Client: The target is a DUF7793 domain-containing protein from a Flavobacteriales bacterium.

Target sequence: MDRSILTMAARMMLTDDGRIIEVRFHEGRDLDVPGLMEVQKRRGELTRARCGMLSIFPPGTLSELAVMDVDFFGETNANEQLIALAIVTADDLGEAMSSLYYGYHPQAFPTRIFRDGPEARGWLLEMIARDGV

Starting nanobody: QVKLEESGGGLVQAGRSLRLSCAASEHADSIEIEGWFRQAPGKERESVAVIFLTDGRTSYADSVKGRFTISRDNAKKTLYLQMNSLKPEDTAVYYCAAKERDRYNEISWGQGTQVTVSS

Consultant: Every structure and binding outcome here is a computed prediction, not a measurement.

Client: The first trial pairs R57A and K99L, numbering sequentially along each chain. The binder's Arg57, in CDR2, rests against the target's Leu93, and its Lys99, in CDR3, against the target's Ser99. Real talk, is this pair bad news for binding?

Consultant: Yes, predicted binding suffers badly, and the starting design remains the baseline. No reliable bound arrangement emerges, so there are no new contacts to read. Alanine removes most of a long side chain and leucine removes a charge, but the blame can't be assigned to either.

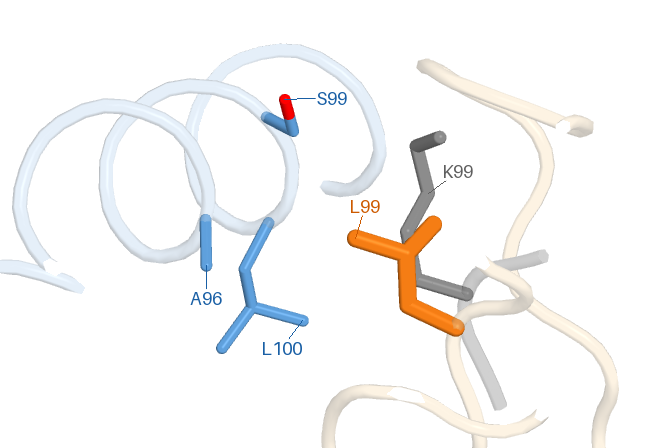
K99L beside the target's Ala96, Ser99 and Leu100, with the old side chain gray, the new one orange and target residues blue. Dashes in these pictures mark polar contacts in a single prediction; the text goes by what most predictions agree on, which may be fewer bonds.

Client: Next is E32L, in CDR1, where Glu32 only grazes the target's Ser99. Does it disrupt the binder's association with the target?

Consultant: No, predicted association is strongly promoted, and this becomes the baseline. Leu32 settles against the target's Ala96. The binder's Lys99 also reaches the target's Leu100, and its Arg101 forms salt bridges with the target's Asp92 and Glu95. Leucine probably covers this helix surface better, while removing a negative charge from an already acidic neighborhood.

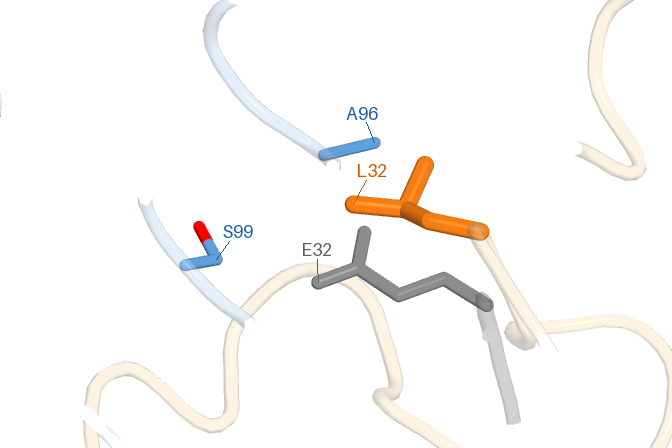
E32L with the target's Ala96 and Ser99.

Client: In this baseline, the binder's Tyr104, in CDR3, just brushes the target's Arg112. Would you keep the Y104D variant or drop it?

Consultant: Keep it; predicted binding improves, so it joins Leu32 in the baseline. Asp104 makes no lasting contact with the target, and the contacts don't explain the gain. An acid near Arg112 sounds attractive, but no salt bridge appears.

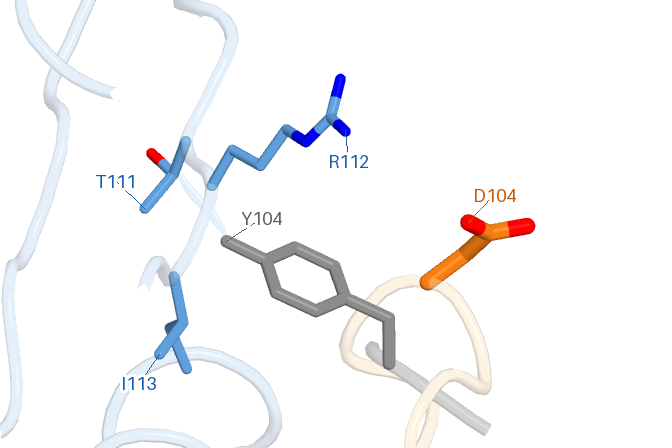
Y104D with the target's Thr111, Arg112 and Ile113.

Client: The binder's Lys99 now lies against the target's Ser99 and Leu100. Rate K99P as a modification to binding.

Consultant: Neutral, most likely, in the prediction, so Lys99 stays. Proline touches the same residues. The binder's Phe37 picks up the target's Leu100 and its Asn105 picks up Ile113, while its Ser47 loses a hydrogen bond to the backbone of the target's Leu65. Lysine's charge seems dispensable here, perhaps because its carbon chain does the useful work.

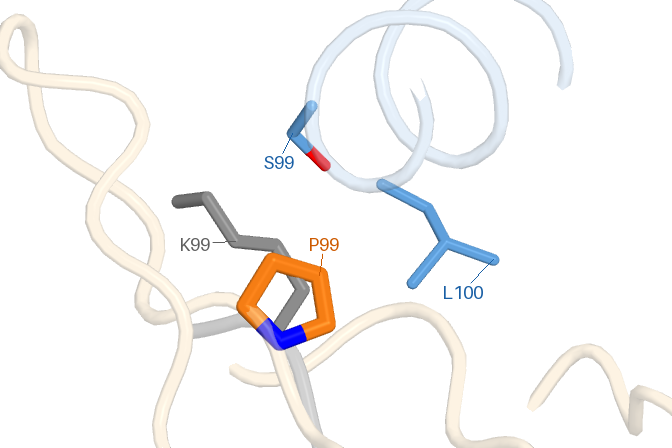
K99P with the target's Ser99 and Leu100.

Client: The binder's Leu32 sits against the target's Glu95 and Ala96. Real talk, is L32V bad news for binding?

Consultant: Yes, modelled binding suffers, and leucine stays. Valine has no consistent contact with the target. The binder's Thr54 and Arg101 both lose their links to the target's Asp92, and its Lys99 loses Leu100. Being hydrophobic apparently isn't enough: valine is a carbon shorter and probably can't reach the helix.

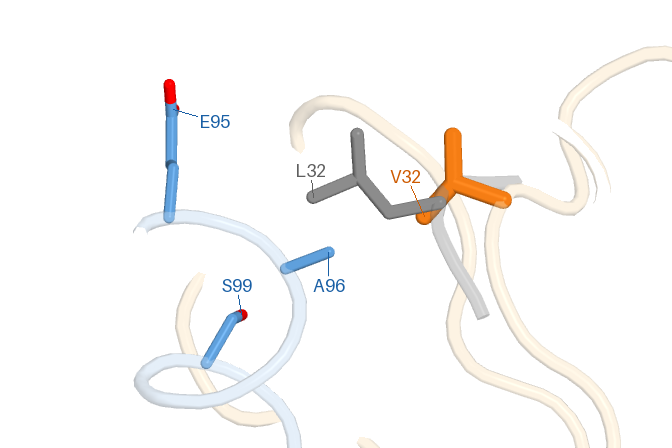
L32V with the target's Glu95, Ala96 and Ser99.

Client: In CDR3, the binder's Ile107 nestles against the target's Leu100, Gly103 and Tyr104. Does I107T disrupt association?

Consultant: Yes, predicted association is severely disrupted, so Ile107 stays. Threonine only skims those residues and the target's Ser99. The binder's Phe52 loses the target's Ala96, and its Thr54 loses Asp92. The binder's Arg103 gains packing and a backbone hydrogen bond with the target's Ile113, without rescuing the design. Threonine is branched like isoleucine, but smaller and polar, which likely leaves this greasy patch poorly covered.

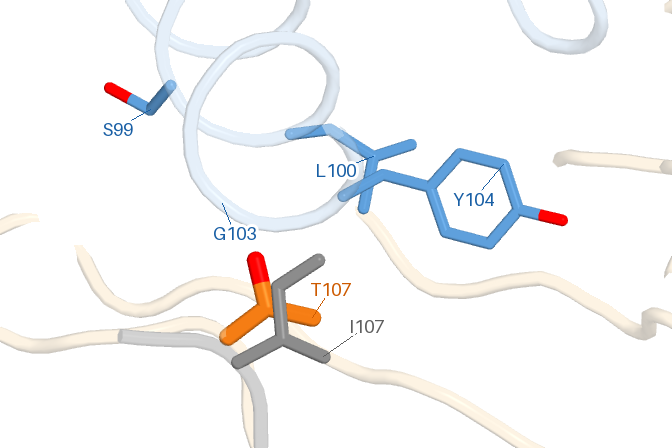
I107T with the target's Ser99, Leu100, Gly103 and Tyr104.

Client: The binder's Phe52, in CDR2, covers the target's Leu93, Ala96 and Met97. Would you keep F52L or drop it?

Consultant: Either way; predicted binding hardly shifts, and the baseline retains phenylalanine. Leucine holds on to Leu93 and Ala96 but gives up Met97, and the binder's Lys99 loses the target's Leu100. This suggests that a sizeable hydrophobic side chain is enough, with or without a ring.

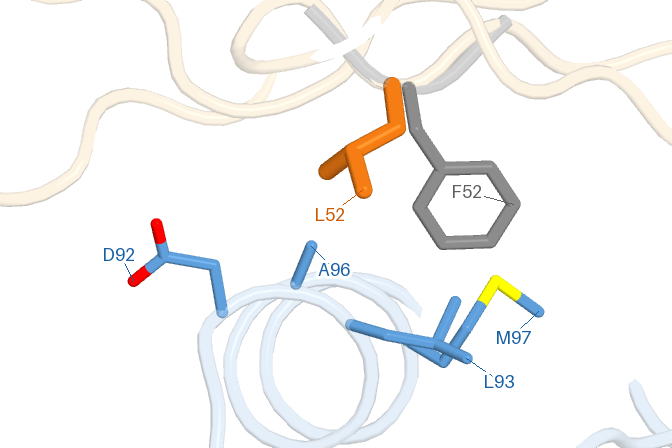
F52L with the target's Asp92, Leu93, Ala96 and Met97.

Client: Now L32R together with V50Y. The binder's Leu32 contacts the target's Glu95 and Ala96, and its Val50, in CDR2, contacts Leu65. Rate the pair for binding.

Consultant: Very harmful, most likely, and neither is carried forward. The prediction finds no convincing way to dock the binder. Arginine might seem suited to the nearby acids, but it puts a charge where leucine covered Ala96, and tyrosine may crowd Leu65. Either replacement, or both, could be responsible.

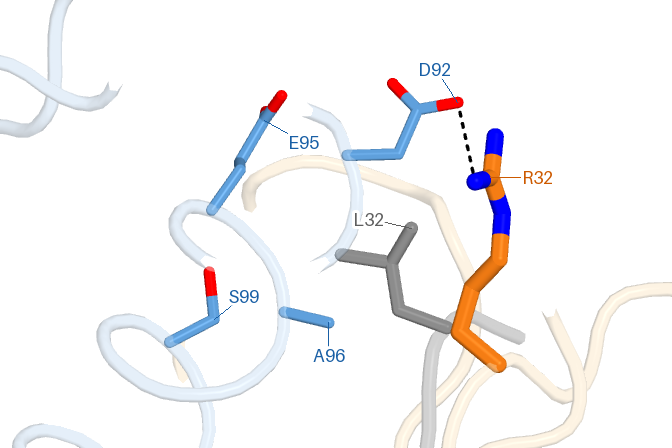
L32R with the target's Asp92, Glu95, Ala96 and Ser99.

Client: Take F52D with K99T. The binder's Phe52 lies on the target's Leu93, Ala96 and Met97, and its Lys99 on Ser99 and Leu100. Real talk, is this bad news for binding?

Consultant: Yes, computed binding suffers, and the baseline stands. Asp52 scarcely reaches Leu93, Thr99 keeps only Leu100, and the binder's Arg101 loses its salt bridges. The binder's Ile33 gains the target's Met97, while its Asp104 meets Ile113 but also nears the like-charged Glu95. A charge facing a hydrophobic patch is the natural suspect, especially as position 99 tolerates proline, but this trial doesn't separate the replacements.

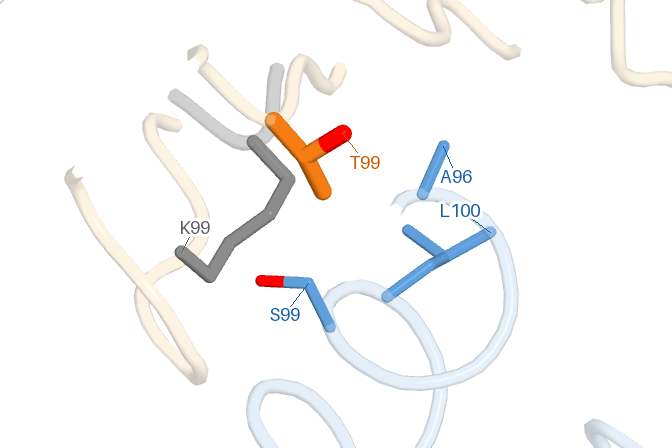
K99T with the target's Ala96, Ser99 and Leu100.

Client: The binder's Arg101, in CDR3, forms salt bridges with the target's Asp92 and Glu95, though it also sits near the positive Arg115. Does R101N disrupt association?

Consultant: Yes, association is disrupted in the prediction, so arginine stays. Asparagine makes only glancing contact with Glu95, and the binder's Ile33 loses the target's Ala96. In this baseline, pairing with the acids seems worth more than any repulsion from Arg115 costs.

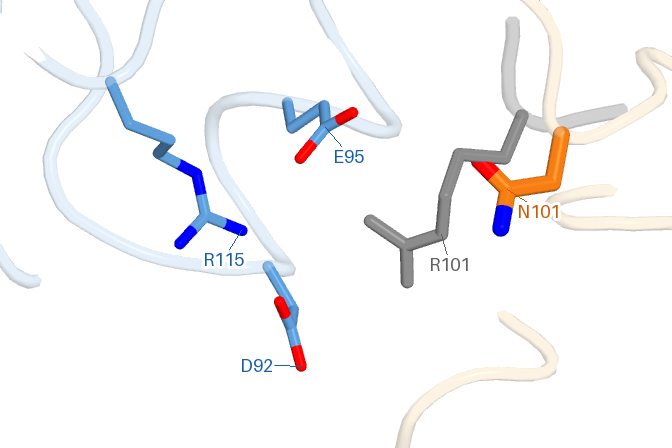
R101N with the target's Asp92, Glu95 and Arg115.

Client: What about R101H, replacing that same arginine between the target's Asp92, Glu95 and Arg115? Keep it or drop it?

Consultant: Drop it; predicted binding suffers. Histidine also just brushes Glu95, and the binder's Lys99 loses the target's Leu100. Shorter than arginine and mostly uncharged at neutral pH, histidine probably can't stand in for those salt bridges.

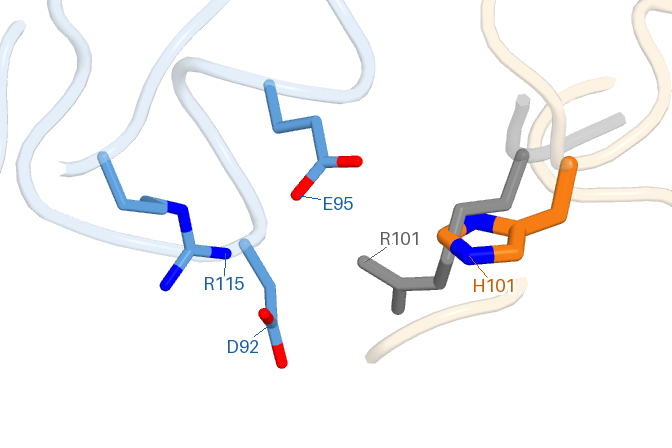
R101H with the target's Asp92, Glu95 and Arg115.

Client: The binder's Arg57 currently leans on the target's Leu62 and Leu93. Rate R57H as a modification to binding.

Consultant: Harmful, most likely, going by the prediction, so Arg57 stays. Histidine touches both leucines too, so local contacts don't explain the loss. The visible difference is that the binder's Arg101 moves away from the target's Arg115 and loses its salt bridges to Asp92 and Glu95. The replacement may subtly alter how the binder sits.

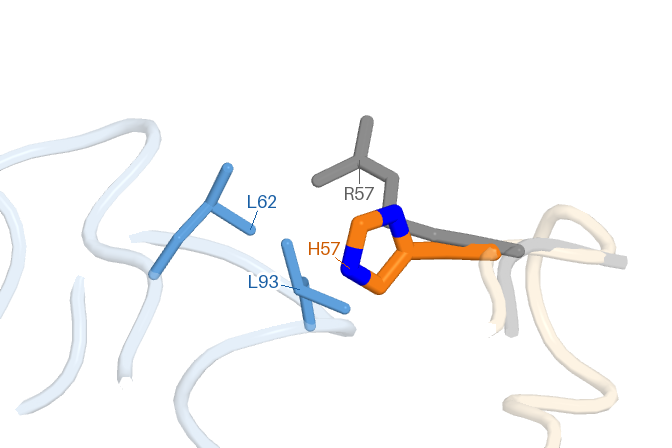
R57H with the target's Leu62 and Leu93.

Client: This trial combines T54S and N105F. The binder's Thr54, in CDR2, touches the target's Asp92, and its Asn105, in CDR3, hydrogen bonds to the backbone of the target's Thr111. Real talk, is the pair bad news for binding?

Consultant: No, good news: predicted binding rises, and both enter the baseline. Ser54 still touches Asp92. Phe105 trades the hydrogen bond for broad packing against the target's Ser99, Tyr102, Gly103, Thr111 and Ile113, spanning helix and strand. That buried surface is a plausible source of the gain, though neither replacement is tested alone.

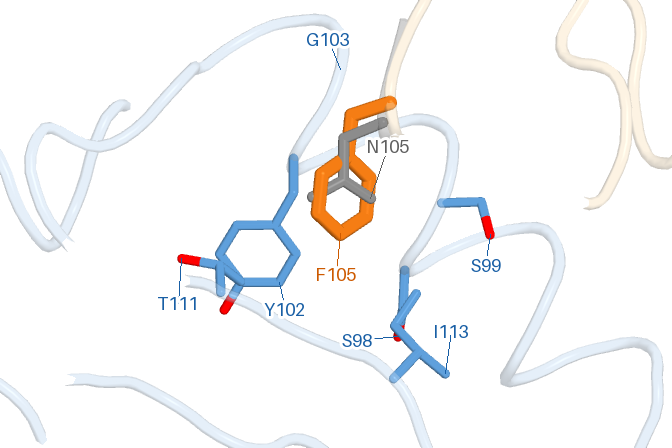
N105F with the target's Ser98, Ser99, Tyr102, Gly103, Thr111 and Ile113.

Client: In the new baseline, the binder's Arg101 bridges to the target's Glu95 but no longer to Asp92, and remains near Arg115. Does R101K disrupt association?

Consultant: No, predicted association is essentially unaffected, and the baseline keeps arginine. Lysine has no persistent target contact, and the binder's framework Arg45 loses its packing against the target's Tyr104. Since lysine forms no salt bridge, retaining the charge isn't an obvious explanation. Position 101 may simply matter less in this baseline.

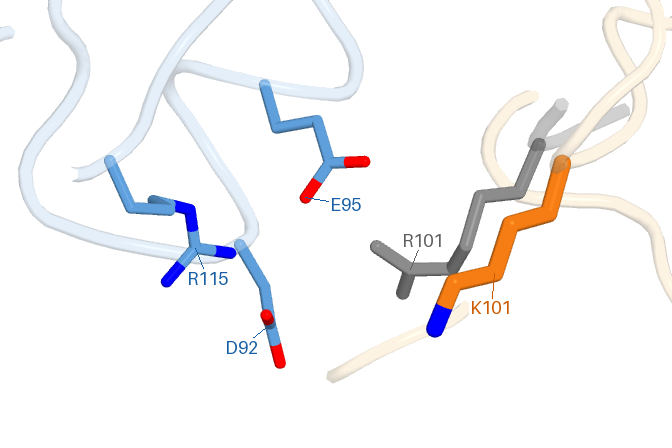
R101K with the target's Asp92, Glu95 and Arg115.

Client: The binder's Ser59, in CDR2, lightly touches the target's Ser63 and Leu65. Would you keep S59G or drop it?

Consultant: Either way; modelled binding is about the same, so serine stays. Glycine retains only a faint contact with Leu65. The serine side chain probably contributes little at this edge of the interface.

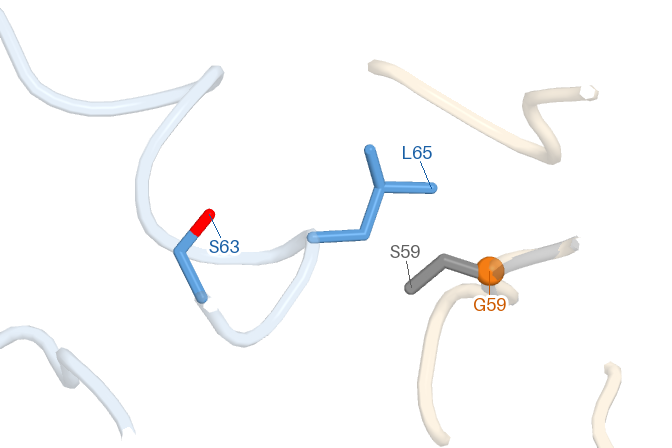
S59G with the target's Ser63 and Leu65.

Client: Consider R101S with F105L. The binder's Arg101 pairs with the target's Glu95 near Arg115, and its Phe105 covers Ser99, Tyr102, Gly103, Thr111 and Ile113. Rate the combination for binding.

Consultant: Neutral, most likely, as predicted, leaving the baseline unchanged. Ser101 makes no stable contact. Leu105 keeps Ser99, Tyr102 and Thr111 but loses Gly103 and Ile113, while the binder's Arg57 regains the target's Leu93. Leucine seems to cover enough of the patch, and Arg101 again looks dispensable, although the replacements could offset each other.

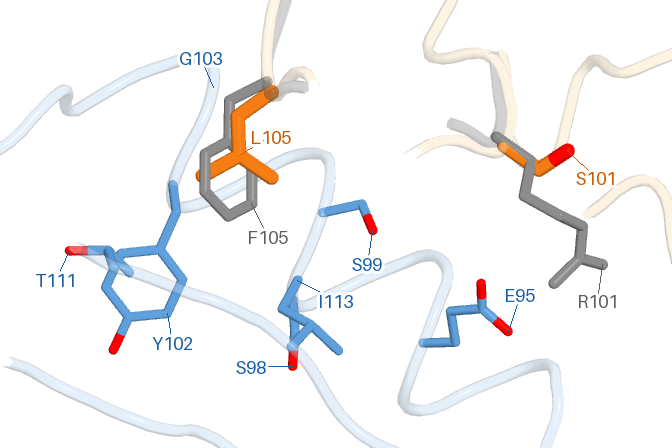
F105L and R101S with the target's Glu95, Ser98, Ser99, Tyr102, Gly103, Thr111 and Ile113.

Client: Which design comes out best overall?

Consultant: The one carrying E32L, T54S, Y104D and N105F. Its interface is confidently modelled, and its predicted binding is far better than the starting design's.

Final sequence: QVKLEESGGGLVQAGRSLRLSCAASEHADSILIEGWFRQAPGKERESVAVIFLSDGRTSYADSVKGRFTISRDNAKKTLYLQMNSLKPEDTAVYYCAAKERDRDFEISWGQGTQVTVSS

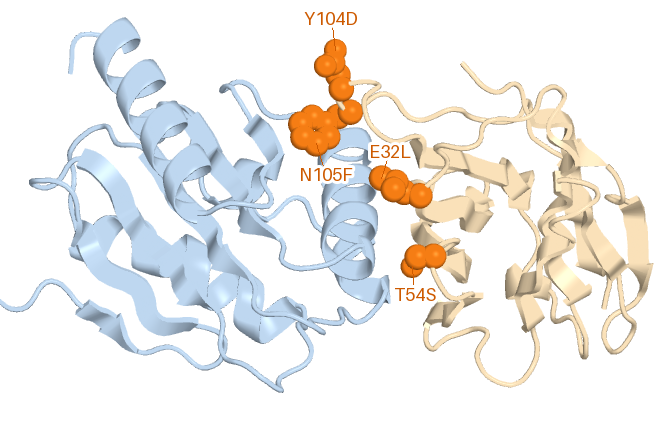
The whole final complex, with the target pale blue, the binder pale orange and side chains that differ from the start as orange spheres.

Client: So what does this target want from a binder?

Consultant: The predictions favor hydrophobic coverage of its helical surface from Leu93 to Tyr104. On the binder, that means leucine at 32 reaching the target's Ala96, isoleucine at 107 against Leu100, Gly103 and Tyr104, and phenylalanine or leucine at 52 over Leu93. Phenylalanine at 105 extends that coverage to the neighboring strand, and leucine may serve too, though both appear only in paired replacements.

The binder's Ile33, Phe37 and Trp109 add packing, and its Ser47 hydrogen bonds to the target's Leu65 and Asp69, but none is tested by replacement. Among binder positions that are, the predictions prefer aspartate to tyrosine at 104 and arginine to histidine at 57, without a clear local reason. Arg101, facing the target's acids, helps before Ser54 and Phe105 arrive and seems optional afterward. Position 99 tolerates proline, and 59 tolerates glycine.

Above all, the predictions argue against a small polar residue at binder position 107, and against valine or glutamate at 32. They also caution against aspartate at 52 and the pairs R57A with K99L and L32R with V50Y, where individual blame remains uncertain.